The target is a DksA C4-type domain-containing protein.

Target sequence: MSEPGILLTARALVLHDLAARGFDDAVTVSALEDAVAERQWWLDQWPDGAEHIAGLVAQDMQDRLTDSGVRWPRCTACDDLNDHELRIEPELGPDPHWVCERAGISVSRLGQLT

Starting nanobody, numbered sequentially along the chain: QVQLVESGGGMVQPGGSLRLSCAASGFTVIDYSMSWVRRAPGKGPEWVSSISWRRGRTLYADSVKGRFTISRDNAKNTLYLQMNSLKPEDTALYYCAKQDVSYGTPSIDWGQGTQVTVSS

Predicted complex (target, then binder):
């Protein structure tokens, strides 16, 4: 049995960070709904995995956007000349953060991008 | 018709290795997120590992990270789980799962599972 509040919270956090970078169009929101629904199945397989859901949904959206040629979220925290995206850390765990691997710095908590 | 057939399970000593296979038909494995899930005796399902569609981003549960490797062979349309340094707690029925990314209604397809038993 999934926990609807956990999935809704993950959706809200990831949607905030999508919108913060201008990715809140209908196609993107629909992809987010699919990613959230995919994680309901995963949570059924691993009920103790509830704390991982938000970070996983964020990573799922990165995969979907990259497949359509979109890099999200772009790092604006360092002077690296090569375009790159932030990474969710930890990959599995509570309190996911957006991290710039190039500079080794935490940029913000998931849901707090500006 | 989507079909997933797991194989490669068996009995092995602690510290041993096994390679599980999941032969897929009716779809192309690179086009879908694929996962391994296990069910130990008396326990509920436990997600083990996933590989994302196309780019192949891999994820592992902490309990198996560093010991298990998920992979796929696109020419054989087959998903694999290489399991090294096996422990008694890895004893379980192992399934592969395919999750279809569809608007509003995801679908999930399962194999029948293959048994892994780790004992002295």
């Amino acid at each position: 049995m999934s926990e609807p509040g956990i999935l809704l919270t993950a959706r809200a956090l990831v949607l905030h960070d999508l919108a913060a970078r201008g990715f809140d169009d209908a196609v993107t929101v629909s992809a987010l709904e699919d990613a959230v629904a995919e994680r309901q199945w995963w949570l059924d397989q691993w009920p103790d995995g509830a704390e991982h859901i938000a970070g996983l949904v964020a990573q799922d959206m990165q995969d979907r956007l990259t497949d359509s040629g979109v890099r999200w979220p772009r790092c604006t925290a360092c002077d690296d000349l090569n375009d790159h995206e932030l990474r969710i850390e930890p990959e599995l765990g509570p309190d996911p953060h957006w991290v710039c691997e190039r500079a080794g710095i935490s940029v913000s908590r998931l849901g707090q991008l500006t | 018709q989507v079909q997933l057939v797991e194989s490669g399970g068996g009995m092995v000593q602690p510290g041993g290795s096994l390679r599980l296979s999941c032969a897929a038909s009716g779809f192309t494995v690179i086009d879908y997120s694929m996962s391994w899930v296990r069910r130990a005796p008396g326990k509920g399902p436990e997600w083990v590992s996933s590989i994302s569609w196309r780019r192949g981003r891999t994820l592992y549960a902490d309990s198996v990270k560093g010991r298990f490797t998920i992979s796929r062979d696109n020419a054989k349309n087959t998903l694999y789980l290489q399991m090294n340094s096996l422990k008694p707690e890895d004893t379980a029925l192992y399934y592969c799962a395919k999750q279809d990314v569809s608007y509003g209604t995801p679908s999930i397809d399962w194999g029948q599972g293959t048994q892994v038993t780790v004992s002295s």

Every structure and binding effect described here is a computed prediction, and none has been measured.

The Y103N variant, altered in the nanobody's CDR3, is set against the starting design, and its predicted binding is indistinguishable. Neither the tyrosine nor the asparagine holds a steady contact with the target, which is probably why a large ring can be exchanged for a small amide at little cost. Elsewhere, binder V37 loses its contact with target W41. The starting sequence remains the working design, the best so far and the one on which the next variant is built.

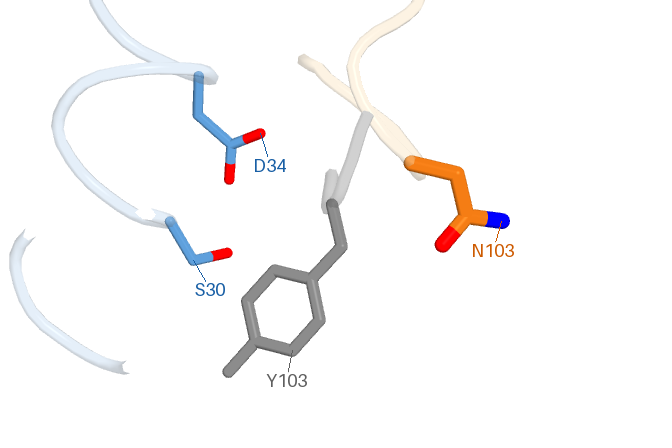
Y103N is shown with target S30 and D34, with the old side chain in gray, the new one in orange and the target's residues in blue. These views use one predicted model apiece and draw its polar contacts as dashes; only those that persist from model to model count as bonds in the text.

R57H, in CDR2, yields a binder expected to grip the target less firmly than the working design. The arginine forms a salt bridge with target D63, whereas the histidine variant cannot be placed on the target with confidence. Histidine is shorter and mostly uncharged at neutral pH, so it probably lacks both the reach and the charge to pair with that carboxylate. R57 stays.

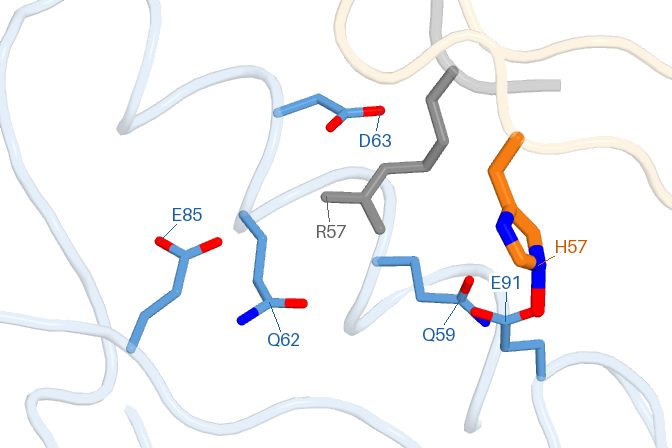
R57H is shown with target Q59, Q62, D63, E85 and E91.

Together, R57N in CDR2 and Q99H in CDR3 are predicted to weaken binding. The first removes the charge that pairs with target D63. The second replaces a glutamine that hydrogen-bonds to the backbone of target E38 and lies against both E38 and W41. No reliable bound arrangement emerges, and since either substitution could be responsible, we cannot divide the loss between them. Neither is kept.

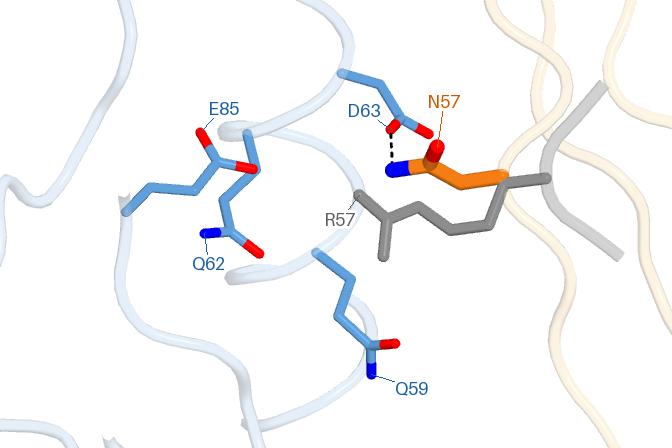
R57N is shown with target Q59, Q62, D63 and E85.

For S52A, in CDR2, the computed change in binding is a decrease. The serine only grazes target D63, yet without its hydroxyl the binder's position on the target becomes uncertain. So faint a contact does not really explain the result, although the hydroxyl may support the loop's shape or suit the polar surroundings of the aspartate. The serine is retained.

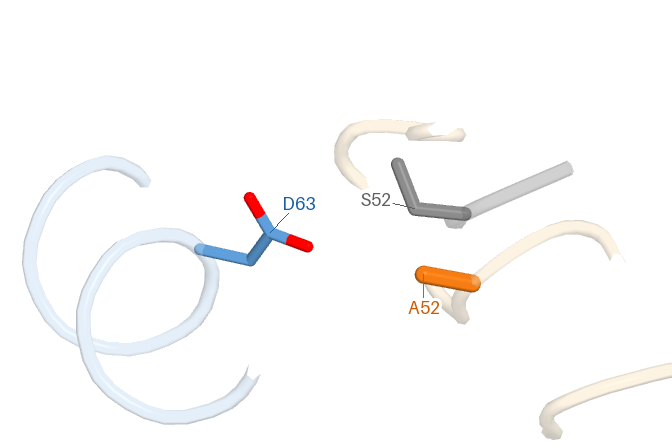
S52A is shown with target D63.

When the CDR1 variant S35Y is compared with the working design, its modelled binding is about the same. Serine and tyrosine both rest against target W41, so the much larger ring finds no new partner, and binder V37 loses touch with that same tryptophan. Any extra packing may simply be offset by that loss. The working design is unchanged.

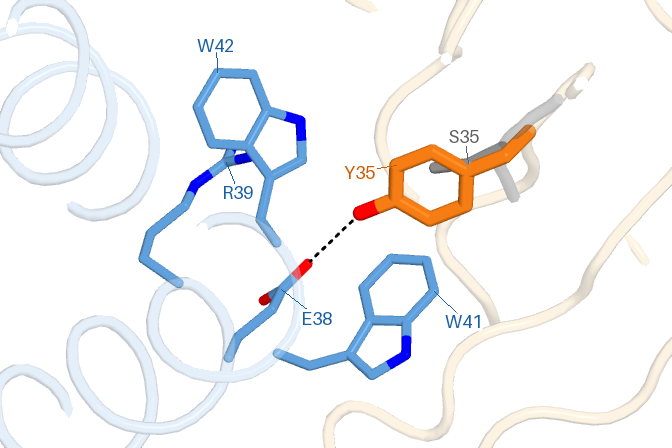
S35Y is shown with target E38, R39, W41 and W42.

P106V and I108V, both in CDR3, yield a binder predicted to hold the target far more firmly. The proline touches only target A37, while V106 reaches both A37 and W41, one helical turn apart. At binder position 108, the smaller valine keeps the isoleucine's contact with target W41. The rest of the interface adjusts as well: binder W47 gains a backbone-to-backbone hydrogen bond with target Q45, and binder Y103 a backbone hydrogen bond to target D34, while binder Q99 lets go of target E38 and binder V37 of target W41.

Two compact, branched side chains plausibly make a better nonpolar surface for the target's indole ring, and removing proline may let the loop settle differently. Because the substitutions arrive together, neither can take the credit alone. Both enter the working design.

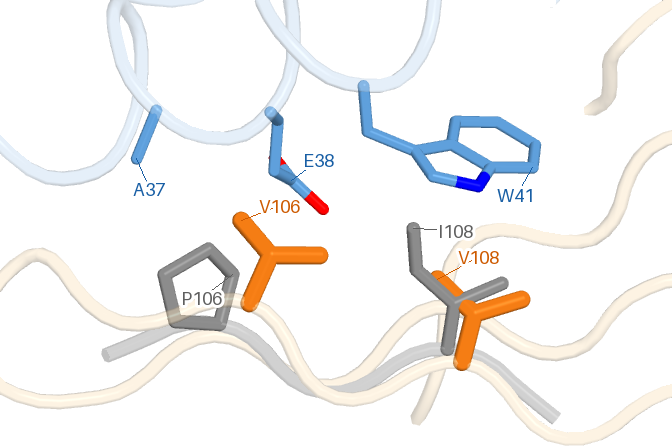
P106V and I108V are shown with target A37, E38 and W41.

On this new background, V106Y is predicted to weaken binding. The tyrosine still meets target W41, but it leaves A37 to lie against Q40 and hydrogen-bond to D44, farther along the target helix. Binder S33 and Q99 gain hydrogen bonds to target E38, while binder V37 and W47 lose their contacts with target Q45. The likely reading is that the ring is too large to sit where valine does, and the added hydrogen bonds do not repay the rearrangement. V106 stays.

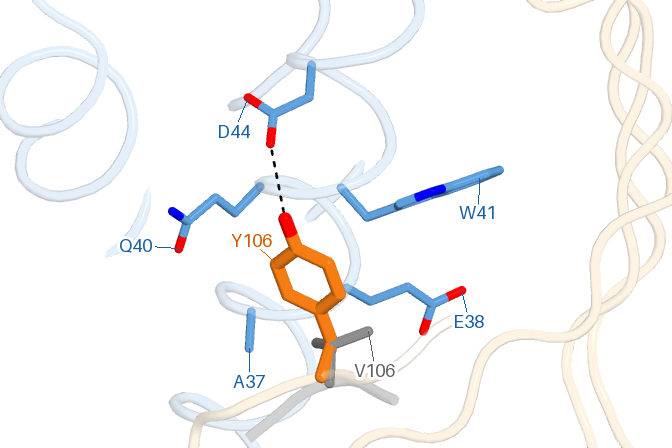
V106Y is shown with target A37, E38, Q40, W41 and D44.

For R57H combined with the CDR3 substitution G104S, the computed result is a large drop in binding. In the working design, R57 now forms salt bridges with target D60 and D63 and leans on target Q59, despite the nearby positive charge of target R39. Binder G104 makes a backbone hydrogen bond to target D34. The variant has no dependable bound structure. R57H is already unfavorable alone in the starting design, so it probably contributes here; serine might also restrict a turn that glycine allows, but that effect is not isolated. Both are set aside.

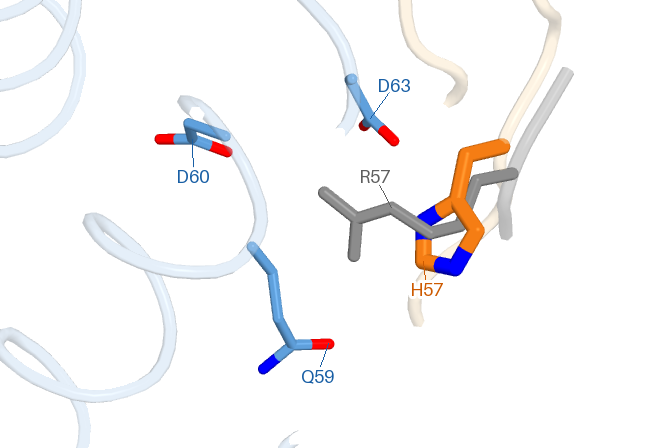
R57H is shown with target Q59, D60 and D63.

The variant carrying S35K in CDR1 and A97V in CDR3 is set against the working design, and its predicted binding is far inferior. Both positions touch target W41 before and after, and the lysine adds a salt bridge with target E38. Binder S52, R55 and Q99 also gain polar contacts, but the framework residues V37, W47 and W110 all lose their hold on target Q45. Extra bulk around the target's tryptophan may push the framework away, or the lysine may be costly to strip of water. The pair is dropped, and it shows that a new salt bridge need not improve a design.

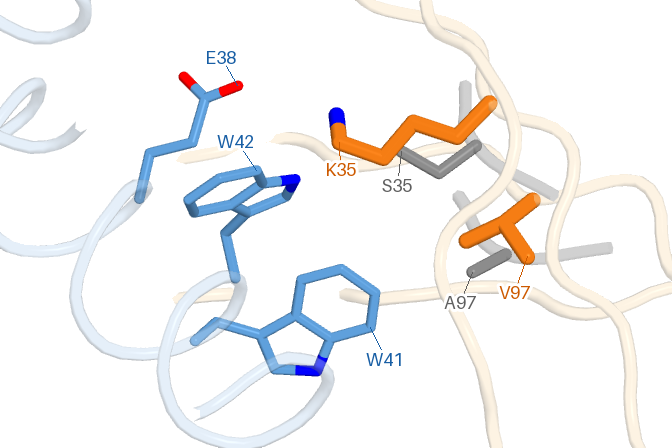
S35K and A97V are shown with target E38, W41 and W42.

W53P, in CDR2, gives a binder expected to grip about as firmly as the working design. The tryptophan lies against target D67, and the proline has no stable contact with the target. An indole beside a carboxylate may contribute little, which would explain why so large a side chain is dispensable. The substitution is not taken up here.

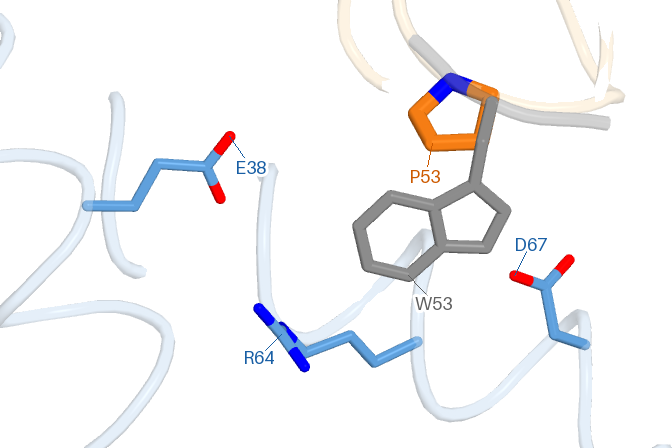
W53P is shown with target E38, R64 and D67.

V101Y, in CDR3, is predicted to weaken binding greatly. The valine nestles against target D34 and E38, on neighboring turns of a helix, whereas the tyrosine variant has no trustworthy placement on the target. Crowding is a reasonable guess, since a short branched side chain can fit where a long, rigid ring cannot, but there are no new contacts to confirm it. V101 is kept.

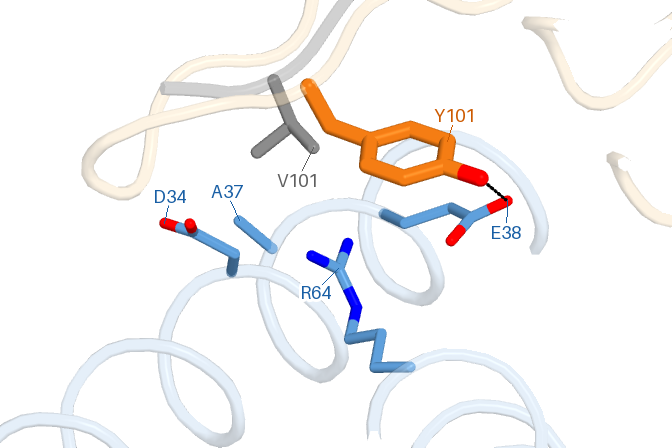
V101Y is shown with target D34, A37, E38 and R64.

For Y103F, the calculation gives essentially no change in binding. Both residues make a backbone hydrogen bond to target D34, an interaction that evidently does not need the tyrosine's hydroxyl. Binder W47 picks up a contact with target L92, without apparent benefit. Taken with Y103N, this suggests that the side chain at this CDR3 position matters little. The working design keeps Y103.

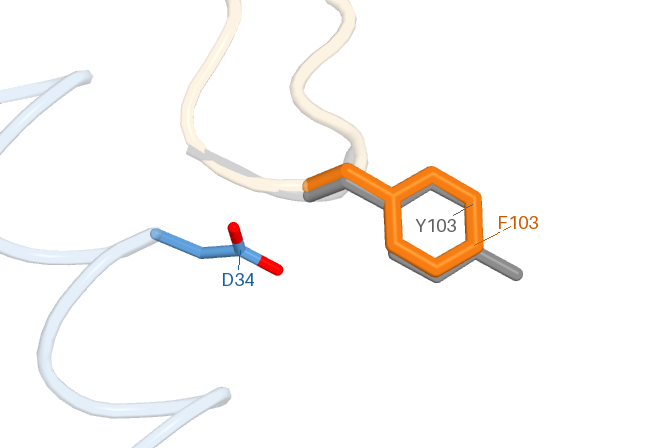
Y103F is shown with target D34.

Compared with the working design, the R57Q variant is far inferior in modelled binding. Glutamine hydrogen-bonds to target Q59 but gives up the arginine's salt bridges with target D60 and D63, and a new bridge from binder R55 to target E85 does not make up the difference. Every variant that replaces R57 with a largely neutral residue fares worse, which argues that this acidic patch calls for a long, positively charged side chain. The arginine stays.

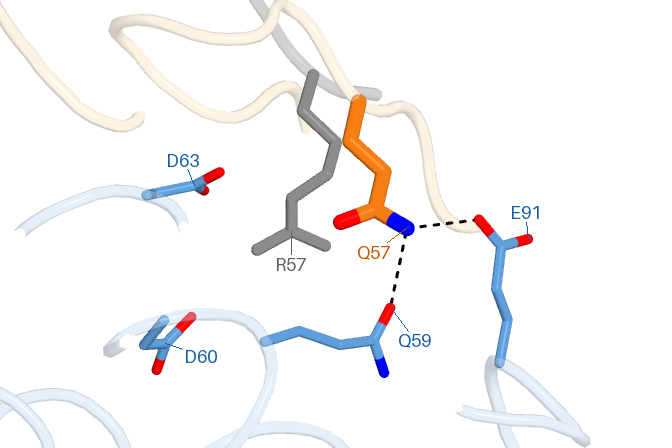
R57Q is shown with target Q59, D60, D63 and E91.

L59W, in CDR2, yields a binder predicted to grip the target more firmly. The leucine touches only target L56. Tryptophan keeps that contact, extends to target Q59 and the target loop residue L92, and hydrogen-bonds to Q59 as well. An indole seems well suited to this mixed surface, offering a broad face to the leucines and an NH group that can serve the glutamine. Nearby, binder S52 gains a hydrogen bond to target D63, binder R55 pairs with target E85, and binder R57 is no longer close to target R39. In the framework, V37 shifts from target Q45 to W46, and W47 loses its backbone bond with target Q45. L59W joins the working design.

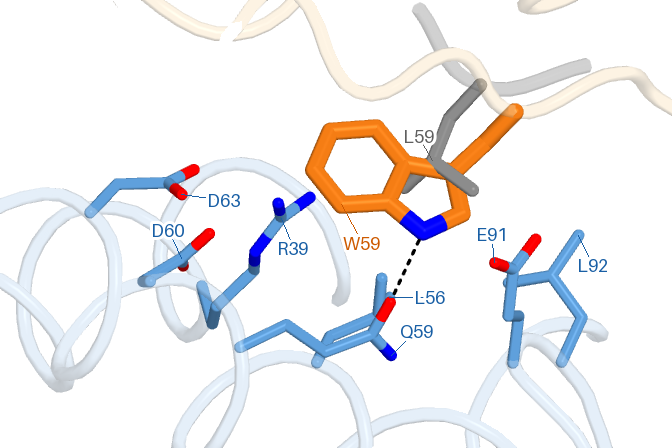
L59W is shown with target R39, L56, Q59, D60, D63, E91 and L92.

W53P, tried again with W59 in place, is predicted to strengthen binding. The tryptophan at binder position 53 now rests on target R64, and the proline once more has no lasting partner. Binder W47 gains a contact with target L92, while binder R55 loses its packing against target T66. These changes do not clearly explain the gain, though proline might steady a CDR2 conformation favored by W59. The same substitution was neutral before L59W, so its value appears to depend on the background. This time it is carried forward.

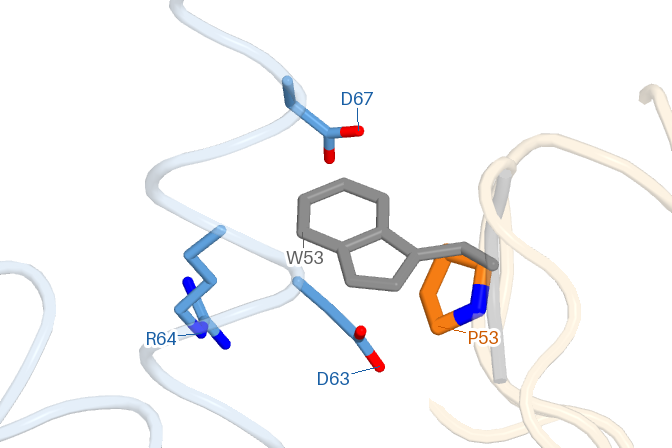
W53P is shown with target D63, R64 and D67.

For R55K, also in CDR2, predicted binding decreases. Lysine preserves the salt bridges with target D63 and E85, but loses the arginine's packing against D63 and its hydrogen bond to target T66. Charge alone therefore seems insufficient: the flat guanidinium group can donate hydrogen bonds over a wider span than lysine's single amine. R55 is retained.

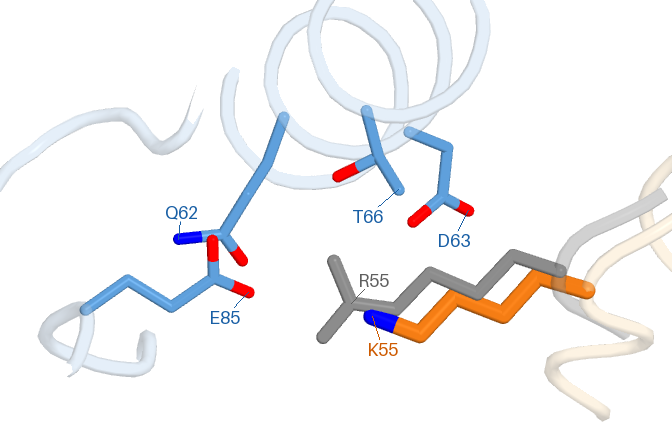
R55K is shown with target Q62, D63, T66 and E85.

The best design of the series thus carries W53P, L59W, P106V and I108V. It is predicted to bind far better than the starting nanobody, and its interface is modelled with confidence.

Final sequence: QVQLVESGGGMVQPGGSLRLSCAASGFTVIDYSMSWVRRAPGKGPEWVSSISPRRGRTWYADSVKGRFTISRDNAKNTLYLQMNSLKPEDTALYYCAKQDVSYGTVSVDWGQGTQVTVSS

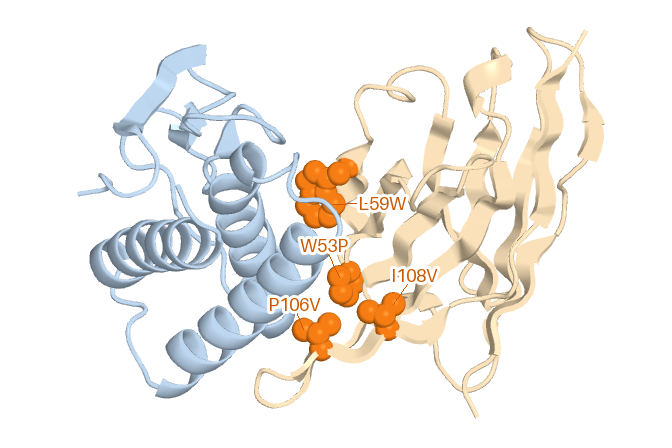
The whole final complex is shown with the target in pale blue, the binder in pale orange and the side chains that differ from the start as orange spheres.

Against this target, the predictions favor a binder that surrounds target W41 with well-fitted, mostly nonpolar side chains. Valines at binder positions 106 and 108 do this alongside Q99 and W110, while binder V101 fits against target D34 and E38, and framework V37 and W47 between them cover target W42, W46 and L92. The acidic surface around target D63 is best met by arginines at binder positions 55 and 57, supported by the hydroxyl of S52. Binder position 59 favors a tryptophan that spans target L56, Q59 and L92, and with it in place proline is preferred at 53, whereas position 103 tolerates the substitutions tried. The predictions argue against tyrosine at binder positions 101 and 106, the bulkier K35 and V97 pair, alanine at 52, neutral replacements for R57, and even the charge-preserving lysine at 55.